Nanobody variants against a bacterial DUF2442 protein

The target is a bacterial DUF2442 domain-containing protein, and the sequence used may cover only one domain of it: MDVLHVSVLPDFILRLDYANGEQRQFDMKPLLQMSPWNRIAAPERFEKAYIDYGTVVWPGNIDIAPETLYADSIPLPRPSGQRVSA

The binder is a nanobody (VHH) of 118 residues, which starts as: EVQLVESGGGLVQPGGSLTLSCAASGFTISTYTMAWYRQAPGKKRELVAGVMRAIMTGYMDSVKGRFTISRDNAKNSVYLQMNSLRAEDTAVYYCAALNLITVEIGYWGQGTLVTVSS

Co-folded model of the target and the binder:
Amino acid sequence: MDVLHVSVLPDFILRLDYANGEQRQFDMKPLLQMSPWNRIAAPERFEKAYIDYGTVVWPGNIDIAPETLYADSIPLPRPSGQRVSA
Amino acid sequence: EVQLVESGGGLVQPGGSLTLSCAASGFTISTYTMAWYRQAPGKKRELVAGVMRAIMTGYMDSVKGRFTISRDNAKNSVYLQMNSLRAEDTAVYYCAALNLITVEIGYWGQGTLVTVSS
């Protein structure tokens, strides 16, 4: 599942907009003690997240598996006024 | 009731190997991030390794390349393969289940002792 946009929220939380219209939140705190994500555990580094190759990437070639980003995130309500058909 | 029960600890020489197992009951691990922690005498409990729902794994720098975490959702179990053991790996090892909504440990095991000594 490809991520189109990422927004950095306070407390190391990512807001994710997916190609299928889903919005999800992912909390990075459980990963920040572990390599390689411990290298982005400062707010000024974490905020530099961007989208490349369908997932979230940070400077230094640090990324997160897209499957994990989707599976371990929390879904949010879809934007107001939108109806999504399967 | 919810339980996490660790096993496989013991006495081993430096350079040796052990496999730790963690069996869960009373809940299904498939919806949890699972982790191993350890606590050496007089030290704070520290994260060792984690395995996410989609099988992505992470390791603390001190164990990366020597330890391998895995999960078997069908057996409701988590494993820690520990190779090239060192004296500093001596600790009580705990299995833990992370609550994805609260991002806090929801369940802890009772621990299994690993002693690395010649």

The site on the target takes in helix residues Pro30, Leu31, Trp37, Asn38, Glu67, Thr68, Ala71 and Asp72, strand residues Phe26 and Asp27, and loop residues Gln33, Met34, Ser35, Ile64, Ala65 and Ile74. Numbering runs sequentially along each chain and follows no antibody scheme. All structures and binding outcomes here are computed, not measured. Each mutant is compared with the parent sequence, meaning the best design up to that point.

The first mutant is V103T, in CDR3, where the valine rests against the target's Asp27 and Pro30. With V103T applied, binding is predicted to be maintained, and the parent sequence stays. Threonine touches the same residues, probably because its branched shape is so close to that of valine.

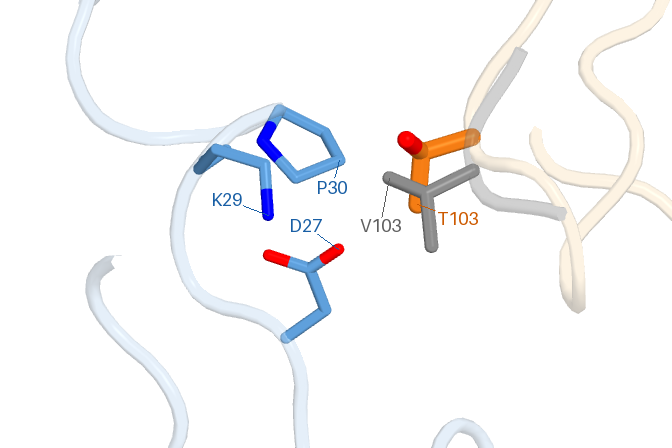
V103T beside target Asp27, Lys29 and Pro30, with the old side chain in gray, the new one in orange and target residues in blue. These views use one predicted model apiece and draw its polar contacts as dashes; the text follows the consensus of the predictions, so the two can differ.

M56A shortens a CDR2 methionine that lies among the target's Leu31, Trp37, Ile64 and Thr68. The predicted outcome for binding is a steep decline, and the swap is dropped. The mutant cannot be placed reliably on the target. A lone methyl group presumably leaves this largely nonpolar pocket unfilled.

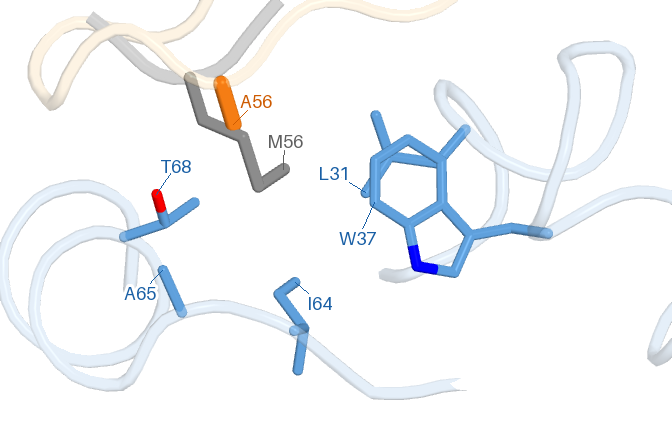
M56A with target Leu31, Trp37, Ile64, Ala65 and Thr68.

T57L replaces the next CDR2 residue, a threonine that only grazes target Trp37. It greatly weakens predicted binding and is set aside. No dependable complex emerges, and so faint a contact does not explain the loss. The loop may need threonine's small size or its hydroxyl to hold its shape.

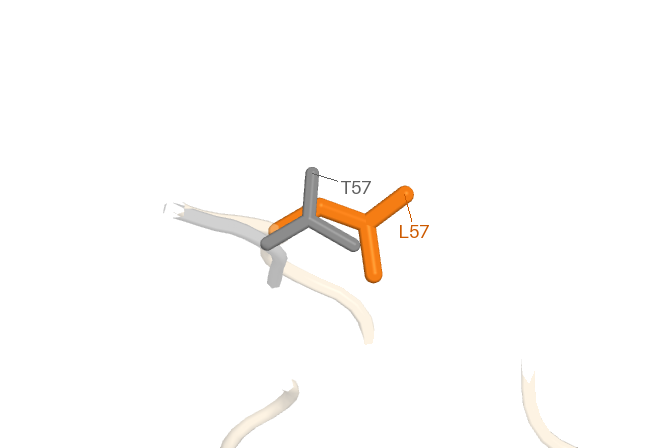
T57L, laid onto the pose of the parent sequence.

M56W puts tryptophan where the binder's methionine meets target Leu31, Trp37, Ile64 and Thr68. The computed verdict is strongly destabilizing for binding, so methionine stays. The binder's position becomes uncertain. A rigid double ring is probably unable to enter a space that a slender chain can thread.

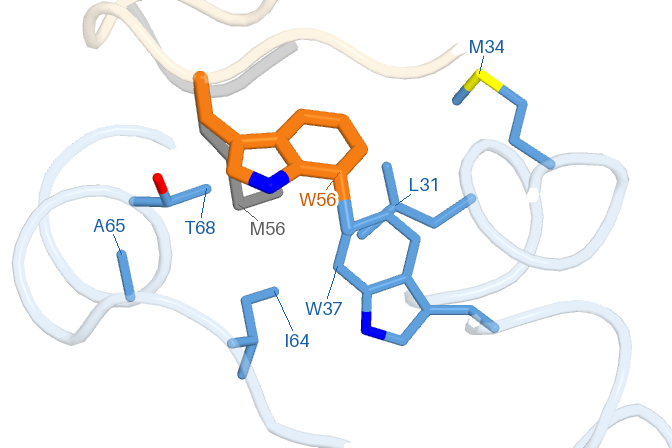
M56W with target Leu31, Met34, Trp37, Ile64, Ala65 and Thr68.

M56L offers leucine in place of that methionine, in the same target pocket around Trp37. The predicted effect is highly unfavorable for binding, and the parent sequence stands. Again there is no trustworthy bound model. Leucine is nonpolar and close to methionine in size, which suggests that its branching or shorter reach is the trouble.

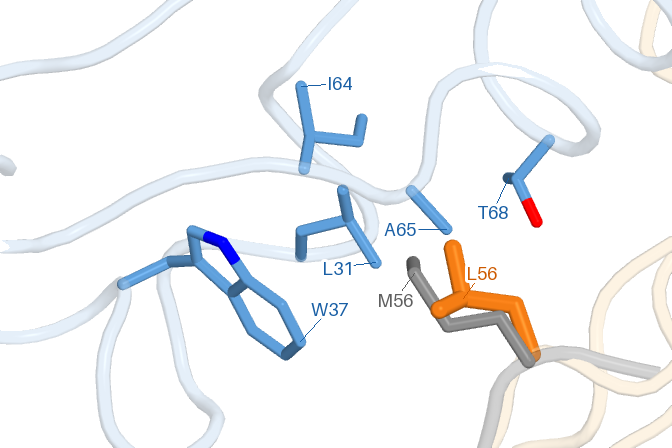
M56L overlaid on the parent pose, with target Leu31, Trp37, Ile64, Ala65 and Thr68.

L100M alters a CDR3 leucine in marginal contact with target Asp72 and Ile74. With this swap, binding is predicted to be enhanced, and the mutant becomes the parent sequence. Met100 lies against target Pro30 and Asp72, likely because a longer, flexible chain reaches them more easily. The gain comes even though binder Arg53 loses its backbone hydrogen bond to target Asp72, and binder Ala54 leaves target Thr68.

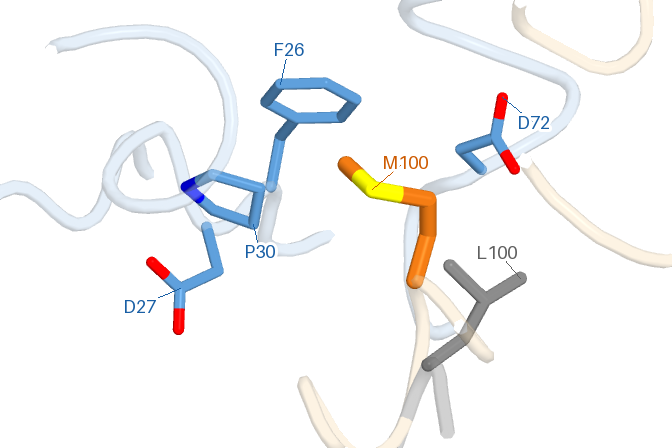
L100M with target Phe26, Asp27, Pro30 and Asp72.

G58Y adds an aromatic side chain at a CDR2 glycine that skims target Met34, Ser35 and Trp37. The result is a sharp fall in predicted binding, and glycine is retained. The mutant has no well-defined placement. With the binder's backbone passing so near the target, there may be no room for a ring.

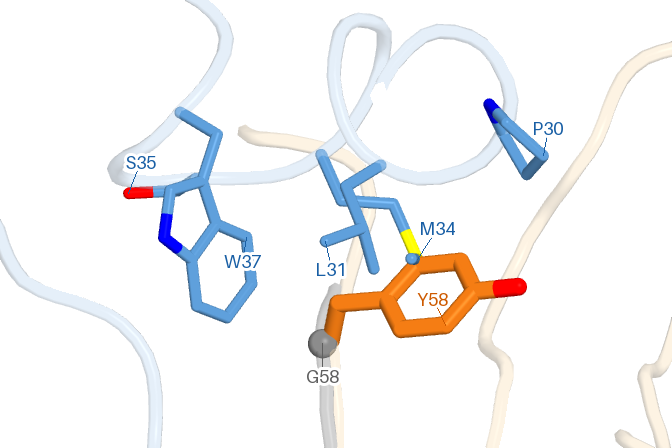
G58Y overlaid on the parent pose, with target Pro30, Leu31, Met34, Ser35 and Trp37.

L98W enlarges a CDR3 leucine that sits against target Pro30. It weakens modelled binding considerably and is not kept. Trp98 still meets the proline, but the binder's framework Met60 loses contact with target Gln33 and Met34. The added bulk may shift the nanobody enough to open another part of the interface.

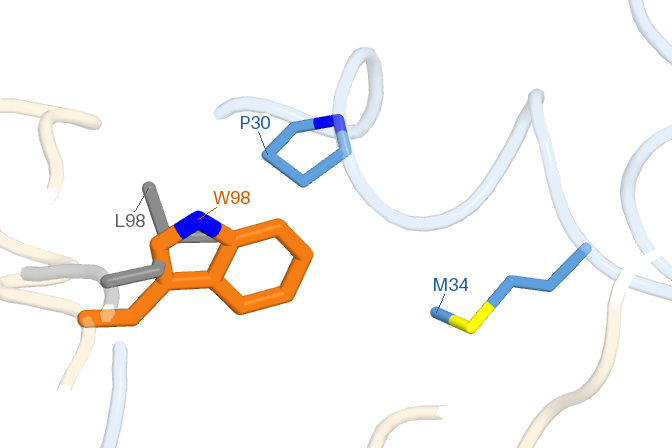
L98W with target Pro30 and Met34.

M56A is now made in the parent carrying L100M, where the binder's Met56 touches target Ala65 as well as Leu31, Trp37, Ile64 and Thr68. The prediction rates it severely destabilizing for binding, and it is dropped again. No reliable complex is found, so the added CDR3 contacts apparently cannot make up for an emptied pocket.

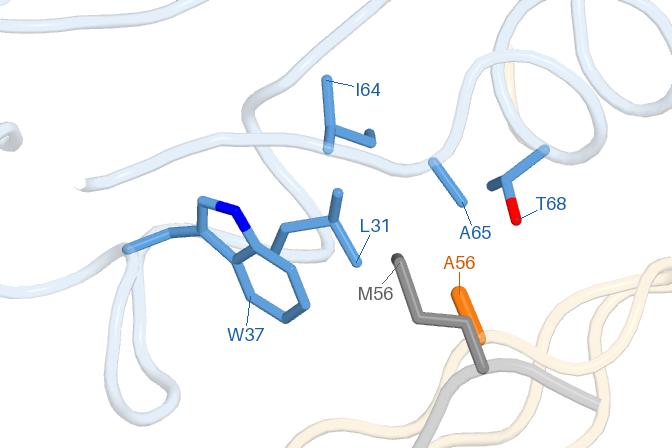
M56A shown among target Leu31, Trp37, Ile64, Ala65 and Thr68.

T33M changes a CDR1 threonine that hydrogen-bonds to target Asp72 in the starting design but only brushes it in the current parent. The computed effect is favorable for binding, and T33M joins L100M in the parent sequence. Met33 reaches target Pro30, plausibly covering more of its nonpolar ring. Binder Arg53 also regains its backbone hydrogen bond to target Asp72, and binder Ala54 returns to target Thr68.

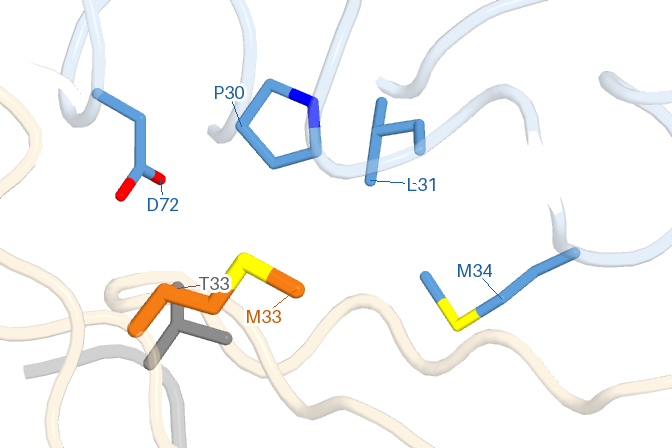
T33M with target Pro30, Leu31, Met34 and Asp72.

V103F places a ring where the CDR3 valine meets target Asp27 and Pro30. With V103F applied, binding is expected to be much reduced, and valine stays. Phe103 keeps both contacts, but binder Met100 comes away from target Pro30. Since threonine is tolerated here, crowding by the larger side chain is the likely cause.

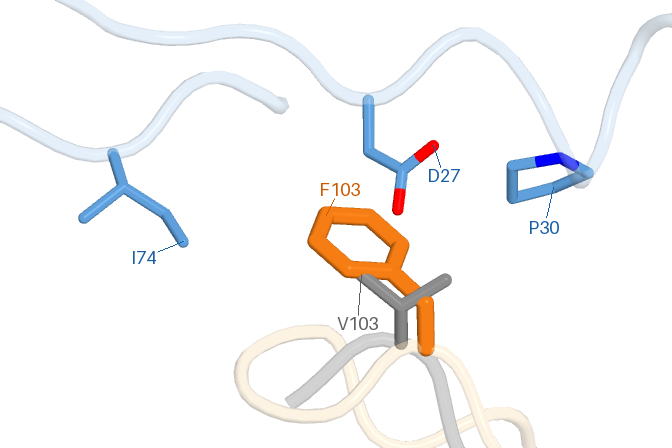
V103F with target Asp27, Pro30 and Ile74.

M52L swaps a CDR2 methionine in contact with target Leu31, Thr68 and Asp72. The predicted outcome is essentially no change in binding, and the parent sequence is kept. Leucine touches the same residues. Unlike position 56, this spot seems to accept either shape of medium-sized nonpolar side chain.

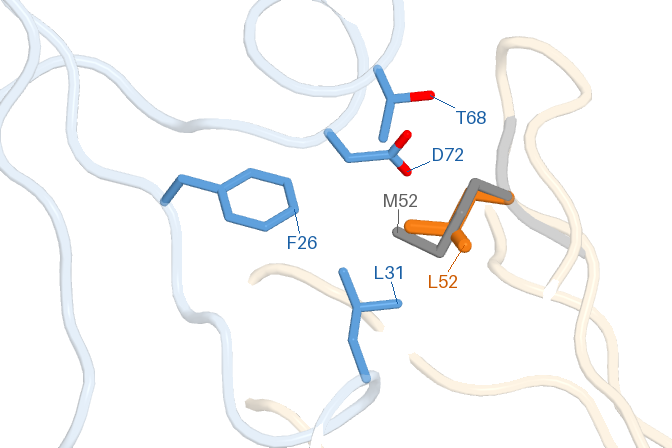
M52L with target Phe26, Leu31, Thr68 and Asp72.

Y59R replaces a CDR2 tyrosine whose backbone hydrogen-bonds to the backbone of target Ser35. It sharply weakens predicted binding and is discarded. The bound arrangement is left unresolved. A backbone bond does not by itself explain a side-chain preference, but the ring may steady the stretch of binder that presents it.

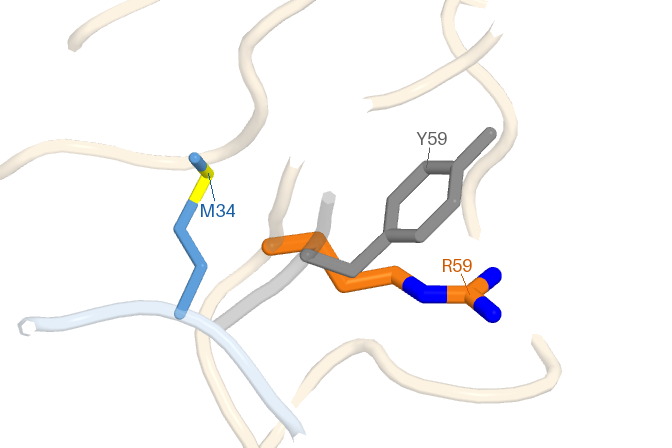
Y59R overlaid on the parent pose, with target Met34.

T57I returns to the CDR2 threonine at the fringe of target Trp37. The computed verdict is strongly destabilizing for binding, and threonine remains. Ile57 makes the same faint contact, while binder Ala54 parts from target Thr68, little to account for so large a drop. Isoleucine keeps threonine's branching yet suffers as leucine does, which points to extra size or the missing hydroxyl.

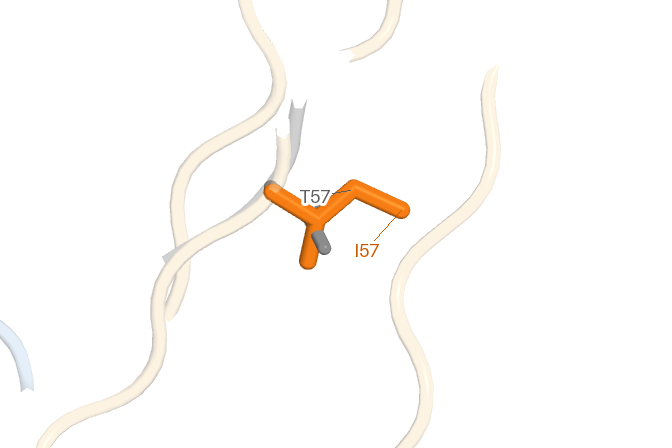
T57I, with no target residue near enough to be drawn.

I55G removes the side chain of a CDR2 isoleucine that has no lasting contact with the target. The predicted effect on binding is favorable, and the swap is carried forward with T33M and L100M. Gly55 makes no persistent contact either, and binder Ala54 loses its touch on target Thr68, so the contacts do not explain the gain. Glycine may let the loop turn with less strain.

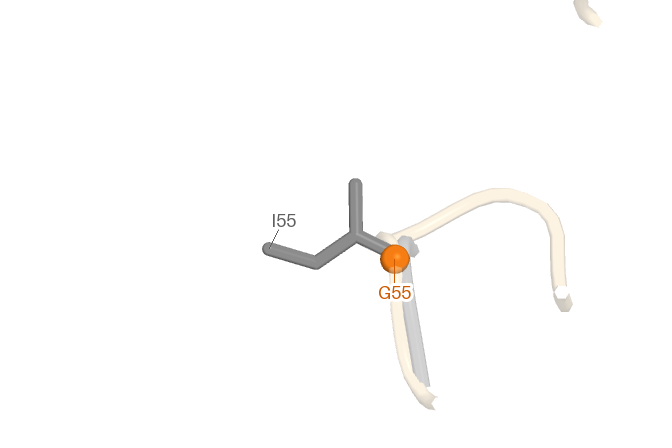
I55G, with no target residue within drawing range.

L98I moves the branch point of the CDR3 leucine that leans on target Pro30. With this swap, modelled binding holds about level, and the parent sequence stays. Ile98 no longer touches the target consistently. That contact seems dispensable, and the tryptophan result suggests that avoiding bulk matters more here.

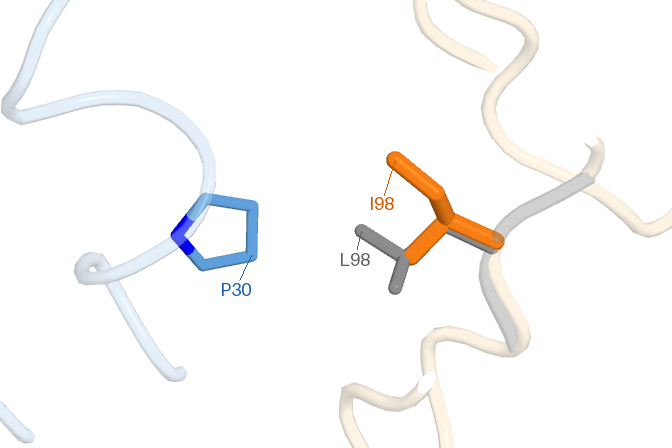
L98I with target Pro30.

G50K introduces lysine at a CDR2 glycine lying just within reach of target Met34. The outcome is a large decline in predicted binding, and the swap is rejected. The mutant cannot be positioned with any certainty. A long, charged chain probably fits poorly in a tight space beside a nonpolar residue.

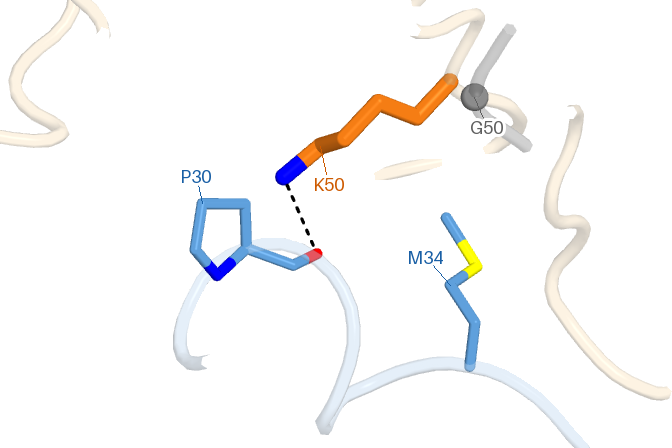
G50K with target Pro30 and Met34.

M56E brings an acid to the CDR2 position where methionine contacts target Leu31, Trp37, Ile64, Ala65 and Thr68. It leaves predicted binding about unchanged, so the parent keeps methionine. Glu56 lies against target Trp37, Ile64 and Ala65, and hydrogen-bonds to Thr68 and the Ala65 backbone. Elsewhere, binder Met52, Arg53 and Met100 gain contact with target Trp37, Ala71 and Phe26 respectively, while Met33 loses target Pro30 and Met52 loses target Asp72. Glutamate shares methionine's slim, flexible stem, which alanine, leucine and tryptophan lack, and its hydrogen bonds may offset the cost of burying a charge.

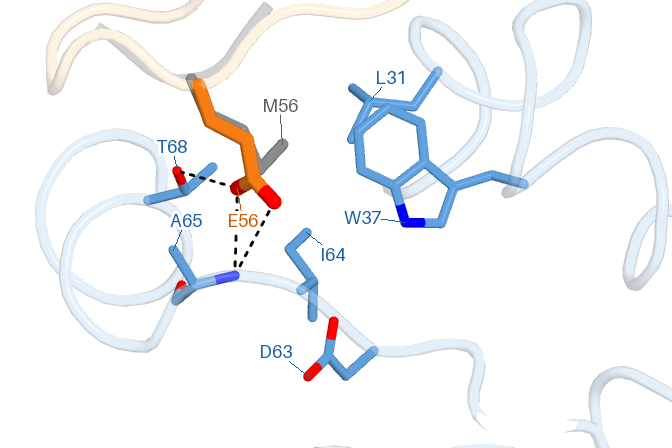
M56E with target Leu31, Trp37, Asp63, Ile64, Ala65 and Thr68.

R53M replaces a CDR2 arginine that hydrogen-bonds to the backbone of target Ala71 and rests against Asp72. The computed verdict is neutral for binding, and arginine stays. Met53 lies against both target residues and forms a hydrogen bond from its own backbone to Asp72, while binder Met100 loses contact with that aspartate. The gains and losses appear to cancel.

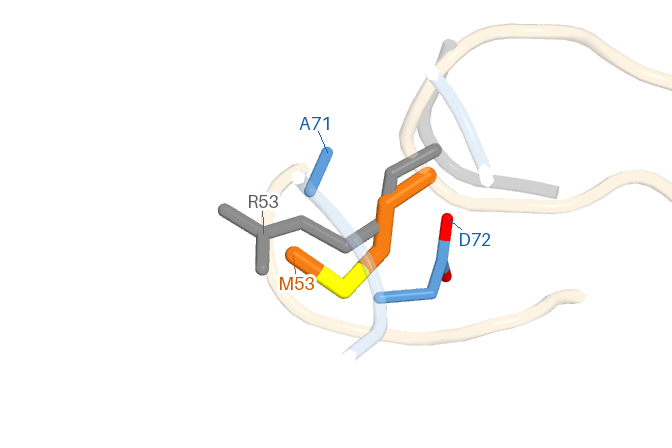
R53M with target Ala71 and Asp72.

The best design overall is T33M+I55G+L100M, which ranks far above the start in predicted binding and has a confidently modelled interface. Its sequence is: EVQLVESGGGLVQPGGSLTLSCAASGFTISTYMMAWYRQAPGKKRELVAGVMRAGMTGYMDSVKGRFTISRDNAKNSVYLQMNSLRAEDTAVYYCAALNMITVEIGYWGQGTLVTVSS

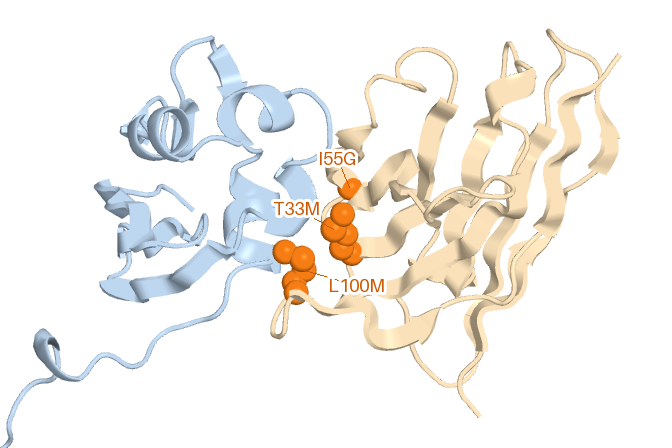
The whole final complex, with the target in pale blue, the binder in pale orange and the changes T33M+I55G+L100M as orange spheres.

The predictions favor a binder that reaches from CDR2 position 56 into the target pocket formed by Leu31, Trp37, Ile64, Ala65 and Thr68. A long, slim side chain suits it, either methionine or a hydrogen-bonding glutamate. Nearby, binder position 52 takes methionine or leucine, and position 53 takes arginine or methionine against target Ala71 and Asp72. Around target Pro30, the predictions favor methionines at binder positions 33 and 100, supported by leucine or isoleucine at 98 and valine or threonine at 103.

Along the target stretch from Gln33 to Asn38, the modelled interface uses the backbone of binder Tyr59 and the framework residues Leu47, Met60, Asp61 and Lys64, though no swap tests those framework positions. Within CDR2, the predictions prefer glycine at 50, 55 and 58 and threonine at 57, even though these touch the target little or not at all. The binder swaps to avoid are alanine, leucine or tryptophan at 56, aromatic bulk at 58, 98 or 103, lysine at 50, leucine or isoleucine at 57, and arginine at 59.